Researcher: An exposed valine, flanked by two leucines on a helix, marks this site on an HTH cro/C1-type domain-containing protein from Proteus.

The target is: MKNKKKKIDIKIGHFIRQRRLVLGLNGKDLAEKLNLSQQQISRYERGECSFSFYTLILFLKALDEDINNYIKCFDFESYLNN

The starting nanobody is: QVQLVESGGGLVQPGGSLRLSCAASRSLSVFHAMGWYRQAPGKERESVASHTSRGRTRYADSVKGRFTISRDNAKNTVYLQMNSLKPEDTAVYYCTTLESGAPDASWGQGTQVTVSS

Co-folded model of the target and the binder:
């Protein structure tokens, strides 16, 4: 079946999308903040691209979030301890 | 999942004011962000305002200077103060939030705002 890395990319992308929507940002707004295309934003949000640590930090900063708060939301520790 | 209930909508004359309320079933301290959307007849749903737990606010250009988002943690309620209302503000207004640890944003059922003479 799908490996843990693919599942993590999907979870991160989903969080990015949900936070973007609550903040009222469309894909173009986020793309401009990150100097990416709207298509690339969509791919990240669907988990079709893996996040480097640097890229994740940039996404979180664009969404007014920091890595420490994100770790609490995402429950990374559950994955790491299994 | 958190339940959100909007209230405070109604019929108002142009230039009037309304304050919308969004009551949450949980303490607001568990939300990363909160926002207001609206949907006018025949149009797509659009963002109106949002507020992050870090204090950042955002407003759509069409409502800047007229609408104010705020919160009352003691009442678990988010507000949208709408001043200088125009007929084009007529819409169903929805609140939305992303709870810490939740996979999906939560949405209220909406409250109708009608601005007409």
């Amino acid at each position: 079946m799908k490996n843990k890395k693919k599942k993590i990319d999907i979870k991160i992308g989903h969080f990015i999308r949900q936070r973007r929507l609550v903040l009222g940002l469309n894909g173009k707004d986020l793309a401009e903040k990150l100097n990416l295309s709207q298509q690339q934003i969509s791919r990240y949000e669907r988990g079709e691209c893996s996040f480097s640590f640097y890229t994740l930090i940039l996404f979180l900063k664009a969404l007014d979030e920091d890595i420490n708060n994100y770790i609490k939301c995402f429950d990374f520790e559950s994955y790491l301890n299994n | 999942q958190v339940q959100l209930v909007e209230s405070g909508g109604g019929l108002v004359q142009p230039g009037g004011s309304l304050r919308l309320s969004c009551a949450a079933s949980r303490s607001l301290s568990v939300f990363h962000a909160m926002g207001w959307y609206r949907q006018a007849p025949g149009k797509e749903r659009e963002s109106v305002a949002s507020h992050t737990s870090r204090g950042r606010t955002r407003y759509a250009d069409s409502v800047k200077g007229r609408f104010t988002i705020s919160r009352d943690n003691a009442k678990n309620t988010v507000y949208l103060q709408m001043n200088s209302l125009k007929p084009e503000d007529t819409a169903v207004y929805y609140c939305t939030t992303l709870e810490s640890g939740a996979p999906d944003a939560s949405w209220g059922q909406g409250t109708q705002v009608t601005v007409s003479s």

Numbering is sequential along each chain, not by an antibody scheme. How do the two meet?

Modeller: The nanobody's loops and framework surround that valine, target Val22, and reach the acidic Asp64 and Glu65. All structures and outcomes here are computed predictions, untested by experiment. Each variant is made from the working design and replaces it only by ranking better.

Researcher: What does S50F in CDR2 do?

Modeller: It ranks far worse. Binder Ser50 packs against target Leu23 and hydrogen-bonds to its backbone. Phenylalanine lacks the hydroxyl and is probably too bulky, and no reliable pose emerges.

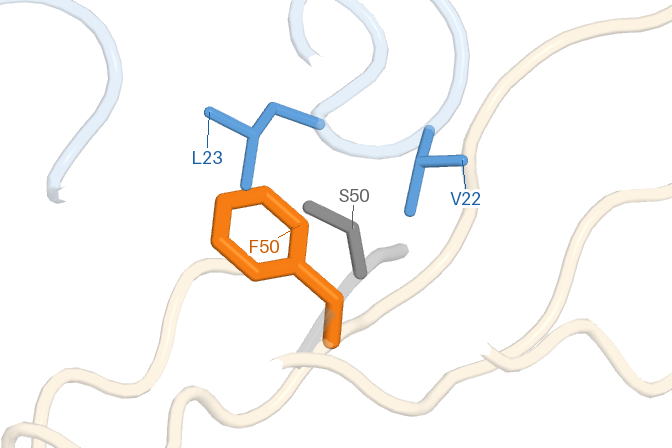
S50F beside target Val22 and Leu23, with the old side chain gray, the new one orange and target residues blue. These views use one predicted model apiece and draw its polar contacts as dashes; some don't hold up in repeat predictions, and the text doesn't count them.

Researcher: What about T52D in CDR2, with L98T and A102Y in CDR3?

Modeller: The variant ranks better and becomes the working design. Binder Thr98 touches target Arg19 and Val22, where leucine touched Phe15, Gln18 and Arg19. Tyr102, replacing an unengaged alanine, bonds to Arg19 through its backbone, and binder His32 and Ala33 gain contact with Leu23. Asp52, however, trades a hydrogen bond to target Asp64 for likely repulsion. No single mutation can take the credit.

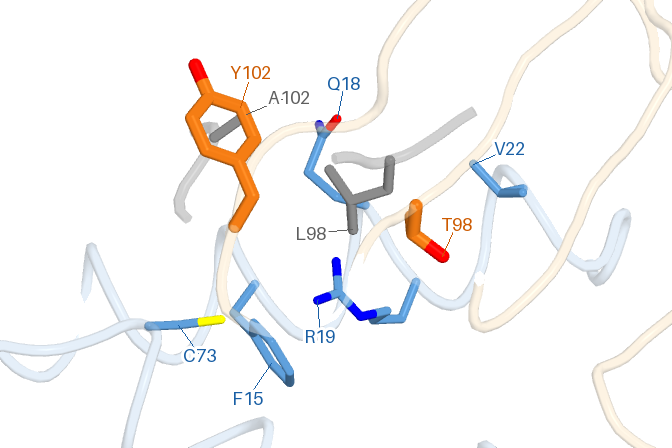
L98T and A102Y with target Phe15, Gln18, Arg19 and Val22.

Researcher: And H32W in CDR1?

Modeller: It scores about level. Binder His32 packs against target Arg19, Leu23 and Glu65 and bonds to the backbone of Leu63 and Asp64. Tryptophan holds no lasting contact, so those interactions may be dispensable.

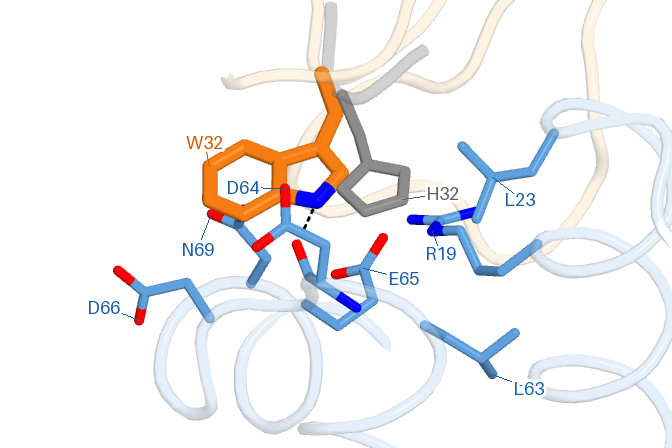
H32W with target Arg19, Leu23, Leu63, Asp64 and Glu65.

Researcher: How does D104L in CDR3 fare?

Modeller: The predicted effect is negative. Binder Asp104 hydrogen-bonds to target His14, whereas leucine only grazes Gln18. Binder Ser100 also loses its bond to target Asn69, so the cost may not be purely local.

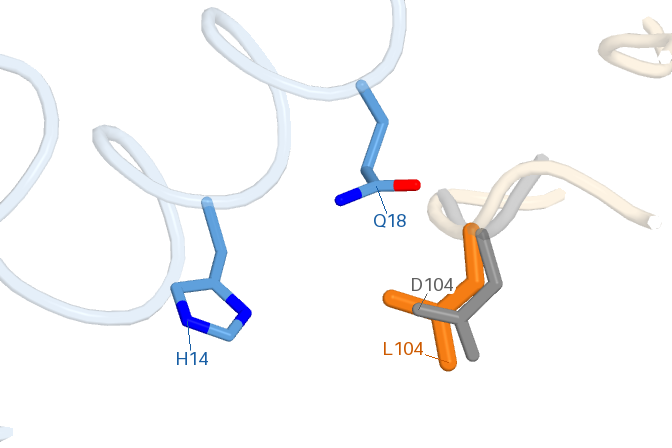
D104L with target His14 and Gln18.

Researcher: What happens with T97W, in the same loop?

Modeller: The ranking hardly moves. Either side chain only brushes target Val22, so the larger ring adds little. Binder Ser53 gains a bond to the Asp64 backbone, while His32 loses several contacts.

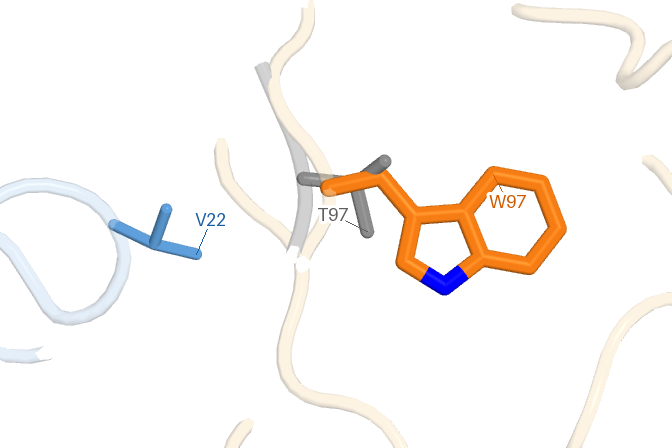
T97W near target Val22.

Researcher: And S100W, further along CDR3?

Modeller: It scores above the working design and takes its place. Binder Ser100 touches and hydrogen-bonds to target Asn69. Tryptophan gives up that bond but lies against both Glu65 and Asn69, and binder Ala33 packs against Val22. The broad ring plausibly covers surface that serine cannot reach.

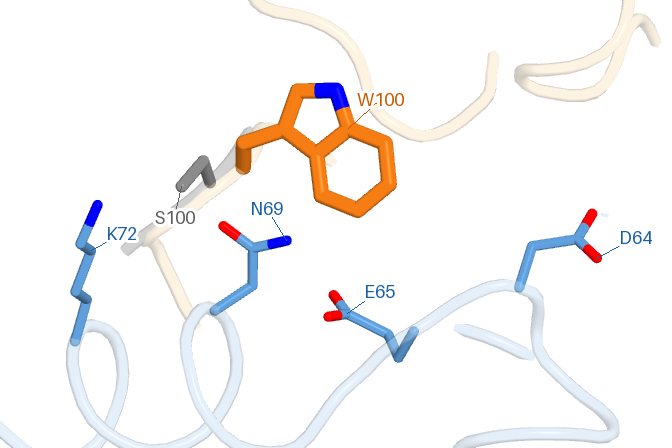
S100W with target Asp64, Glu65, Asn69 and Lys72.

Researcher: What does A33V in CDR1 do?

Modeller: This one ranks far worse. Valine keeps alanine's contacts with target Val22 and Leu23 and adds Arg19. But binder His32 loses Leu23 and its bond to Leu63, and Glu99 loses its backbone bond to Arg19. Despite new contacts elsewhere, the branched side chain may push its neighbours out of place.

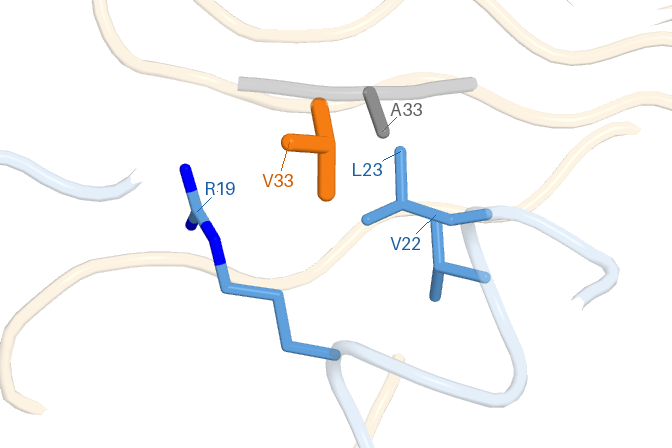
A33V with target Arg19, Val22 and Leu23.

Researcher: What about T96S, at the base of CDR3?

Modeller: It scores below the working design. Binder Thr96 rests on target Val22, which serine scarcely reaches, and His32 loses contact with Glu65. Threonine's methyl group probably supplies useful hydrophobic packing.

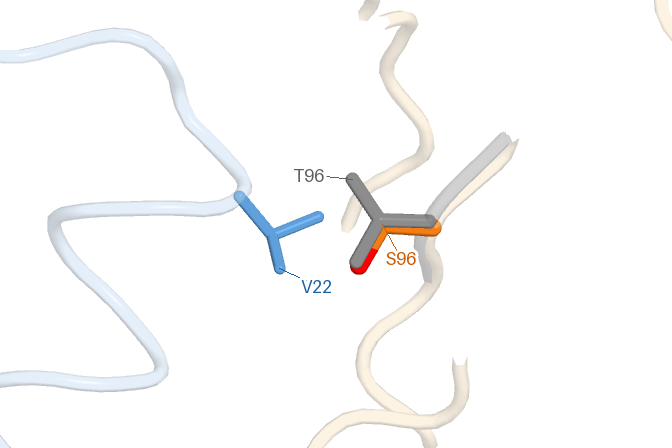
T96S beside target Val22.

Researcher: How does D104L fare with Trp100 present?

Modeller: The predicted effect is about neutral. The hydrogen bond to target His14 disappears again, leaving only a glancing touch. Its value seems to depend on the rest of the loop.

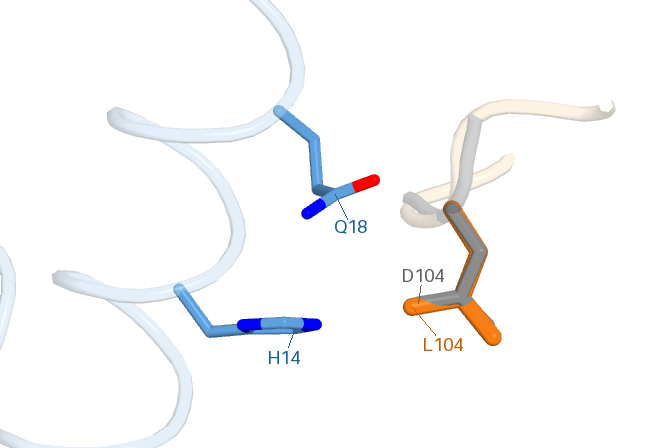
D104L with target His14 and Gln18.

Researcher: And D52F, E99Y and Y102Q together?

Modeller: The predicted effect is strongly negative. Binder Phe52 removes the like charge near target Asp64 and packs against it and Leu23, while positions 99 and 102 keep their backbone bonds to Arg19. Binder Ala33 loses Val22 and Trp100 loses Glu65, which may contribute, but the contacts don't single out a cause.

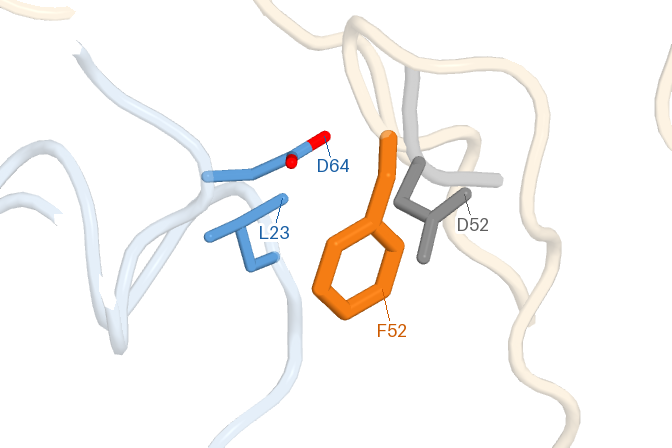
D52F with target Leu23 and Asp64.

Researcher: What does A105Q, late in CDR3, do?

Modeller: It ranks far worse. Binder Ala105 sits against target Gln18, and with glutamine the complex has no dependable pose. There may be no room for a longer side chain.

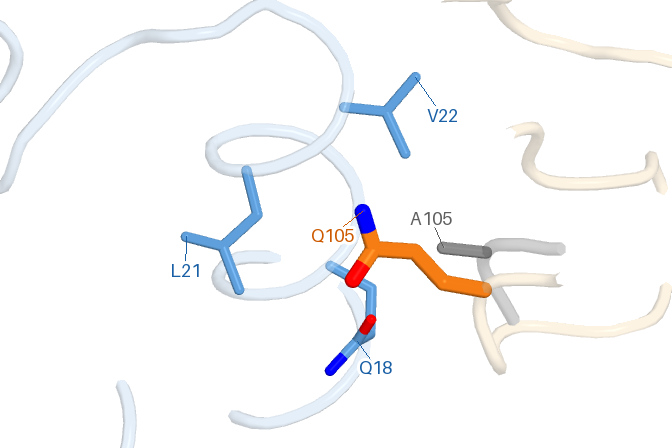
A105Q with target Gln18, Leu21 and Val22.

Researcher: How about P103L, also in CDR3?

Modeller: The ranking is essentially unchanged. Binder Pro103 touches target Cys73, while leucine reaches Lys11, His14, Phe15 and Phe74. That partly aromatic patch accepts a hydrophobic side chain without rewarding it.

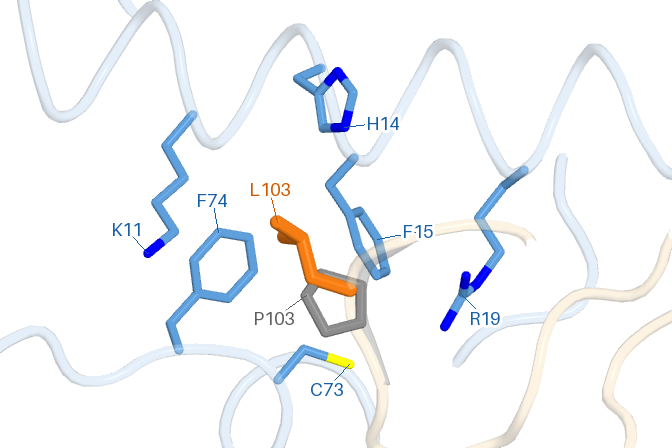
P103L with target Lys11, His14, Phe15, Cys73 and Phe74.

Researcher: What about H32N, Y102A and P103F?

Modeller: Together they score far below the working design. Binder Asn32 keeps target Arg19 and bonds to Glu65, but loses Leu23 and Leu63. Ala102 lacks tyrosine's backbone bond to Arg19, and Phe103 leaves Cys73 for the patch around Phe15. Any of these could contribute.

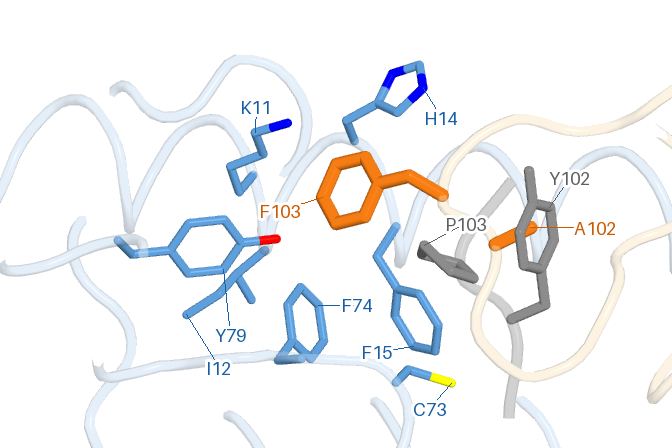
P103F and Y102A with target Lys11, His14, Phe15, Cys73 and Phe74.

Researcher: And P103F alone?

Modeller: It ranks about the same. Phenylalanine covers the same patch as leucine and adds a backbone bond to target Arg19, while binder Asp104 switches from His14 to Gln18. The preceding drop therefore probably involves H32N, Y102A or the combination.

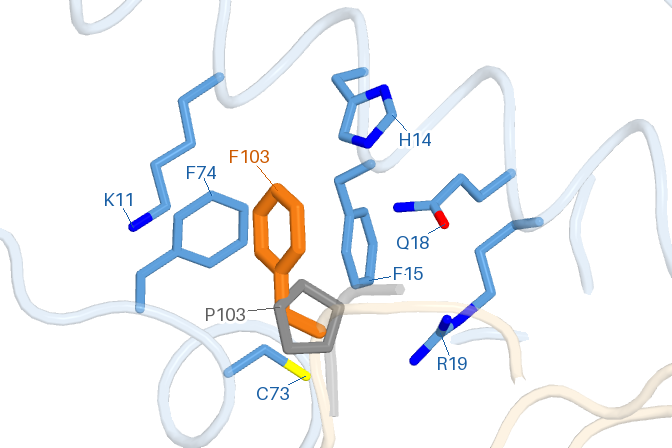
P103F with target Lys11, His14, Phe15, Arg19 and Phe74.

Researcher: What do H32N, R56N in CDR2, and W100S do?

Modeller: The variant ranks worse. Binder Asn32 only skims target Arg19, and Asn56 loses arginine's salt bridge with Asp64. Ser100 bonds to Glu65 and Asn69 and touches Tyr70 and Cys73. Binder Phe31 gains a backbone bond to Arg19, but Glu99 and Tyr102 lose theirs. The loops appear to resettle, so the cost can't be divided among the mutations.

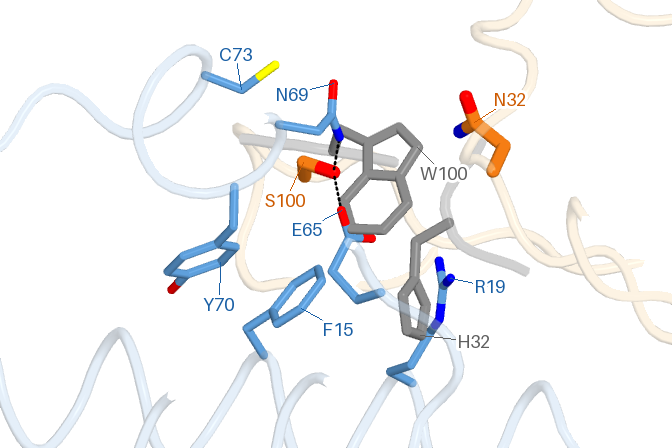
W100S and H32N with target Arg19, Glu65, Asn69, Tyr70 and Cys73, the old binder laid onto the new pose.

Researcher: And T96H, Y102F and A105L, all in CDR3?

Modeller: The predicted effect is severely negative, with no trustworthy pose. The original residues pack against target Val22, bond to Arg19 and touch Gln18, respectively. Enlarging binder positions 96 and 105 may crowd the helix, though neither change is isolated.

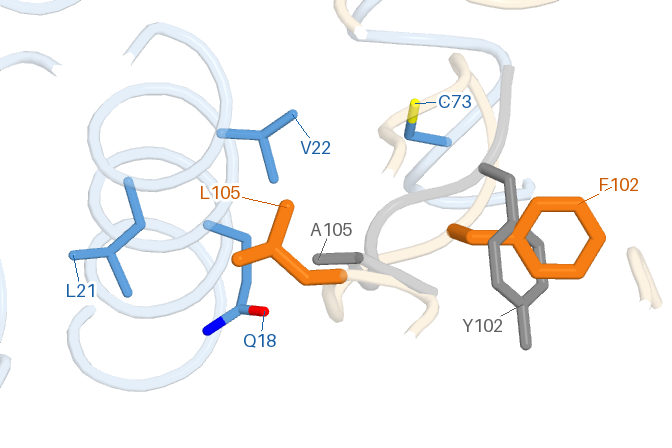
A105L and Y102F with target Gln18, Leu21, Val22 and Cys73, the variant laid onto the earlier design's pose.

Researcher: How do A33I and G35F in CDR1 fare with T98Y?

Modeller: They rank far worse, and the pose becomes uncertain. Binder Ala33 and Thr98 both pack against target Val22, and Gly35 just brushes it. Three larger side chains probably overfill the space around it.

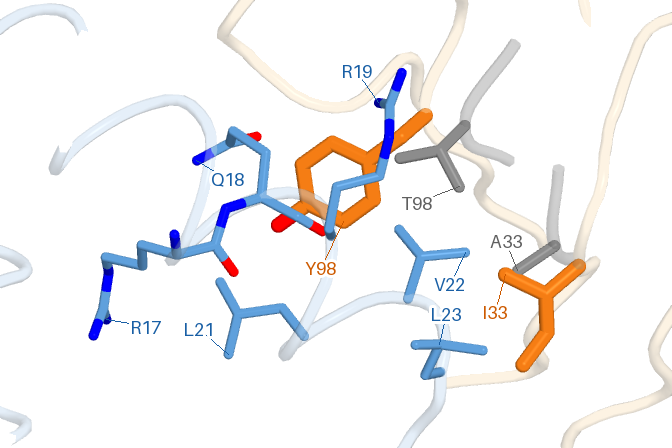
T98Y and A33I with target Gln18, Arg19, Val22 and Leu23, the variant laid onto the earlier design's pose.

Researcher: What about A105E?

Modeller: It scores far below the working design. Alanine's fit against target Gln18 gives way to no convincing pose. Neutral glutamine does likewise, which suggests size matters more than charge.

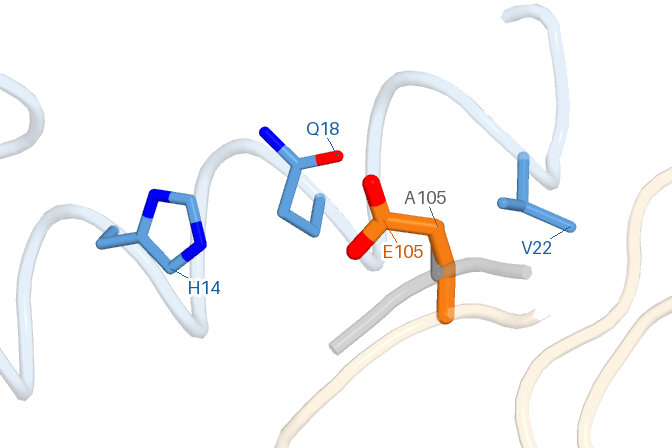
A105E with target His14, Gln18 and Val22.

Researcher: And H32L, S50I and P103R?

Modeller: This variant ranks far worse, without a credible pose. Binder His32 and Ser50 both touch target Leu23 in the working design, and Pro103 touches Cys73. Like phenylalanine, isoleucine at 50 adds bulk and removes the hydroxyl, making it a plausible but unproven cause.

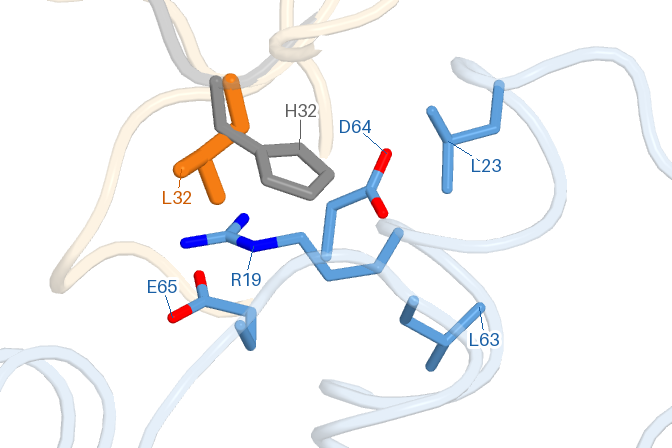
H32L with target Arg19, Leu23, Leu63 and Glu65, the variant laid onto the earlier design's pose.

Researcher: Which design is best overall?

Modeller: The one carrying T52D, L98T, S100W and A102Y. It ranks far better than the start, with moderate confidence in its predicted interface.

Its sequence is: QVQLVESGGGLVQPGGSLRLSCAASRSLSVFHAMGWYRQAPGKERESVASHDSRGRTRYADSVKGRFTISRDNAKNTVYLQMNSLKPEDTAVYYCTTTEWGYPDASWGQGTQVTVSS

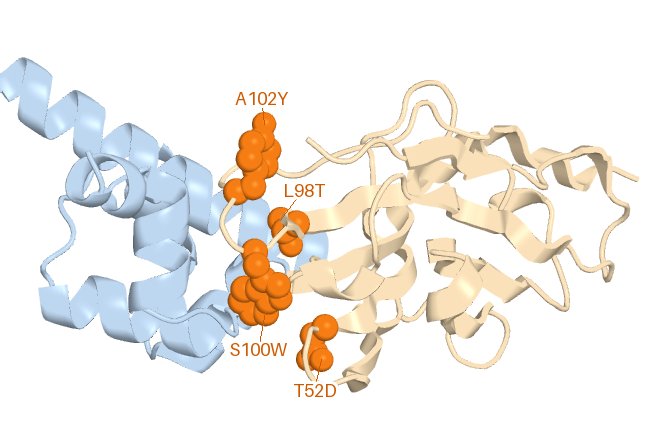
The final complex, with the target pale blue, the binder pale orange and side chains that differ from the start as orange spheres.

Researcher: What does this target want from a binder?

Modeller: The predictions favor a close fit of small side chains around target Gln18, Val22 and Leu23. That means binder Ala33 and Ala105, a hydroxyl at Ser50, and Thr96 with its methyl. Towards the edge, they favor a broad ring, Trp100, over target Glu65 and Asn69.

Target Arg19 meets binder Thr98 and the backbone of Glu99 and Tyr102. Binder Tyr37 bonds to the Leu21 backbone, and Arg56 and Arg58 pair with target Asp64 and Asp29, though none of these is varied alone. Positions 32, 97 and 103 tolerate some larger side chains without gain.

The main things to avoid are extra bulk at binder positions 33, 50 and 105, and trimming Thr96 to serine.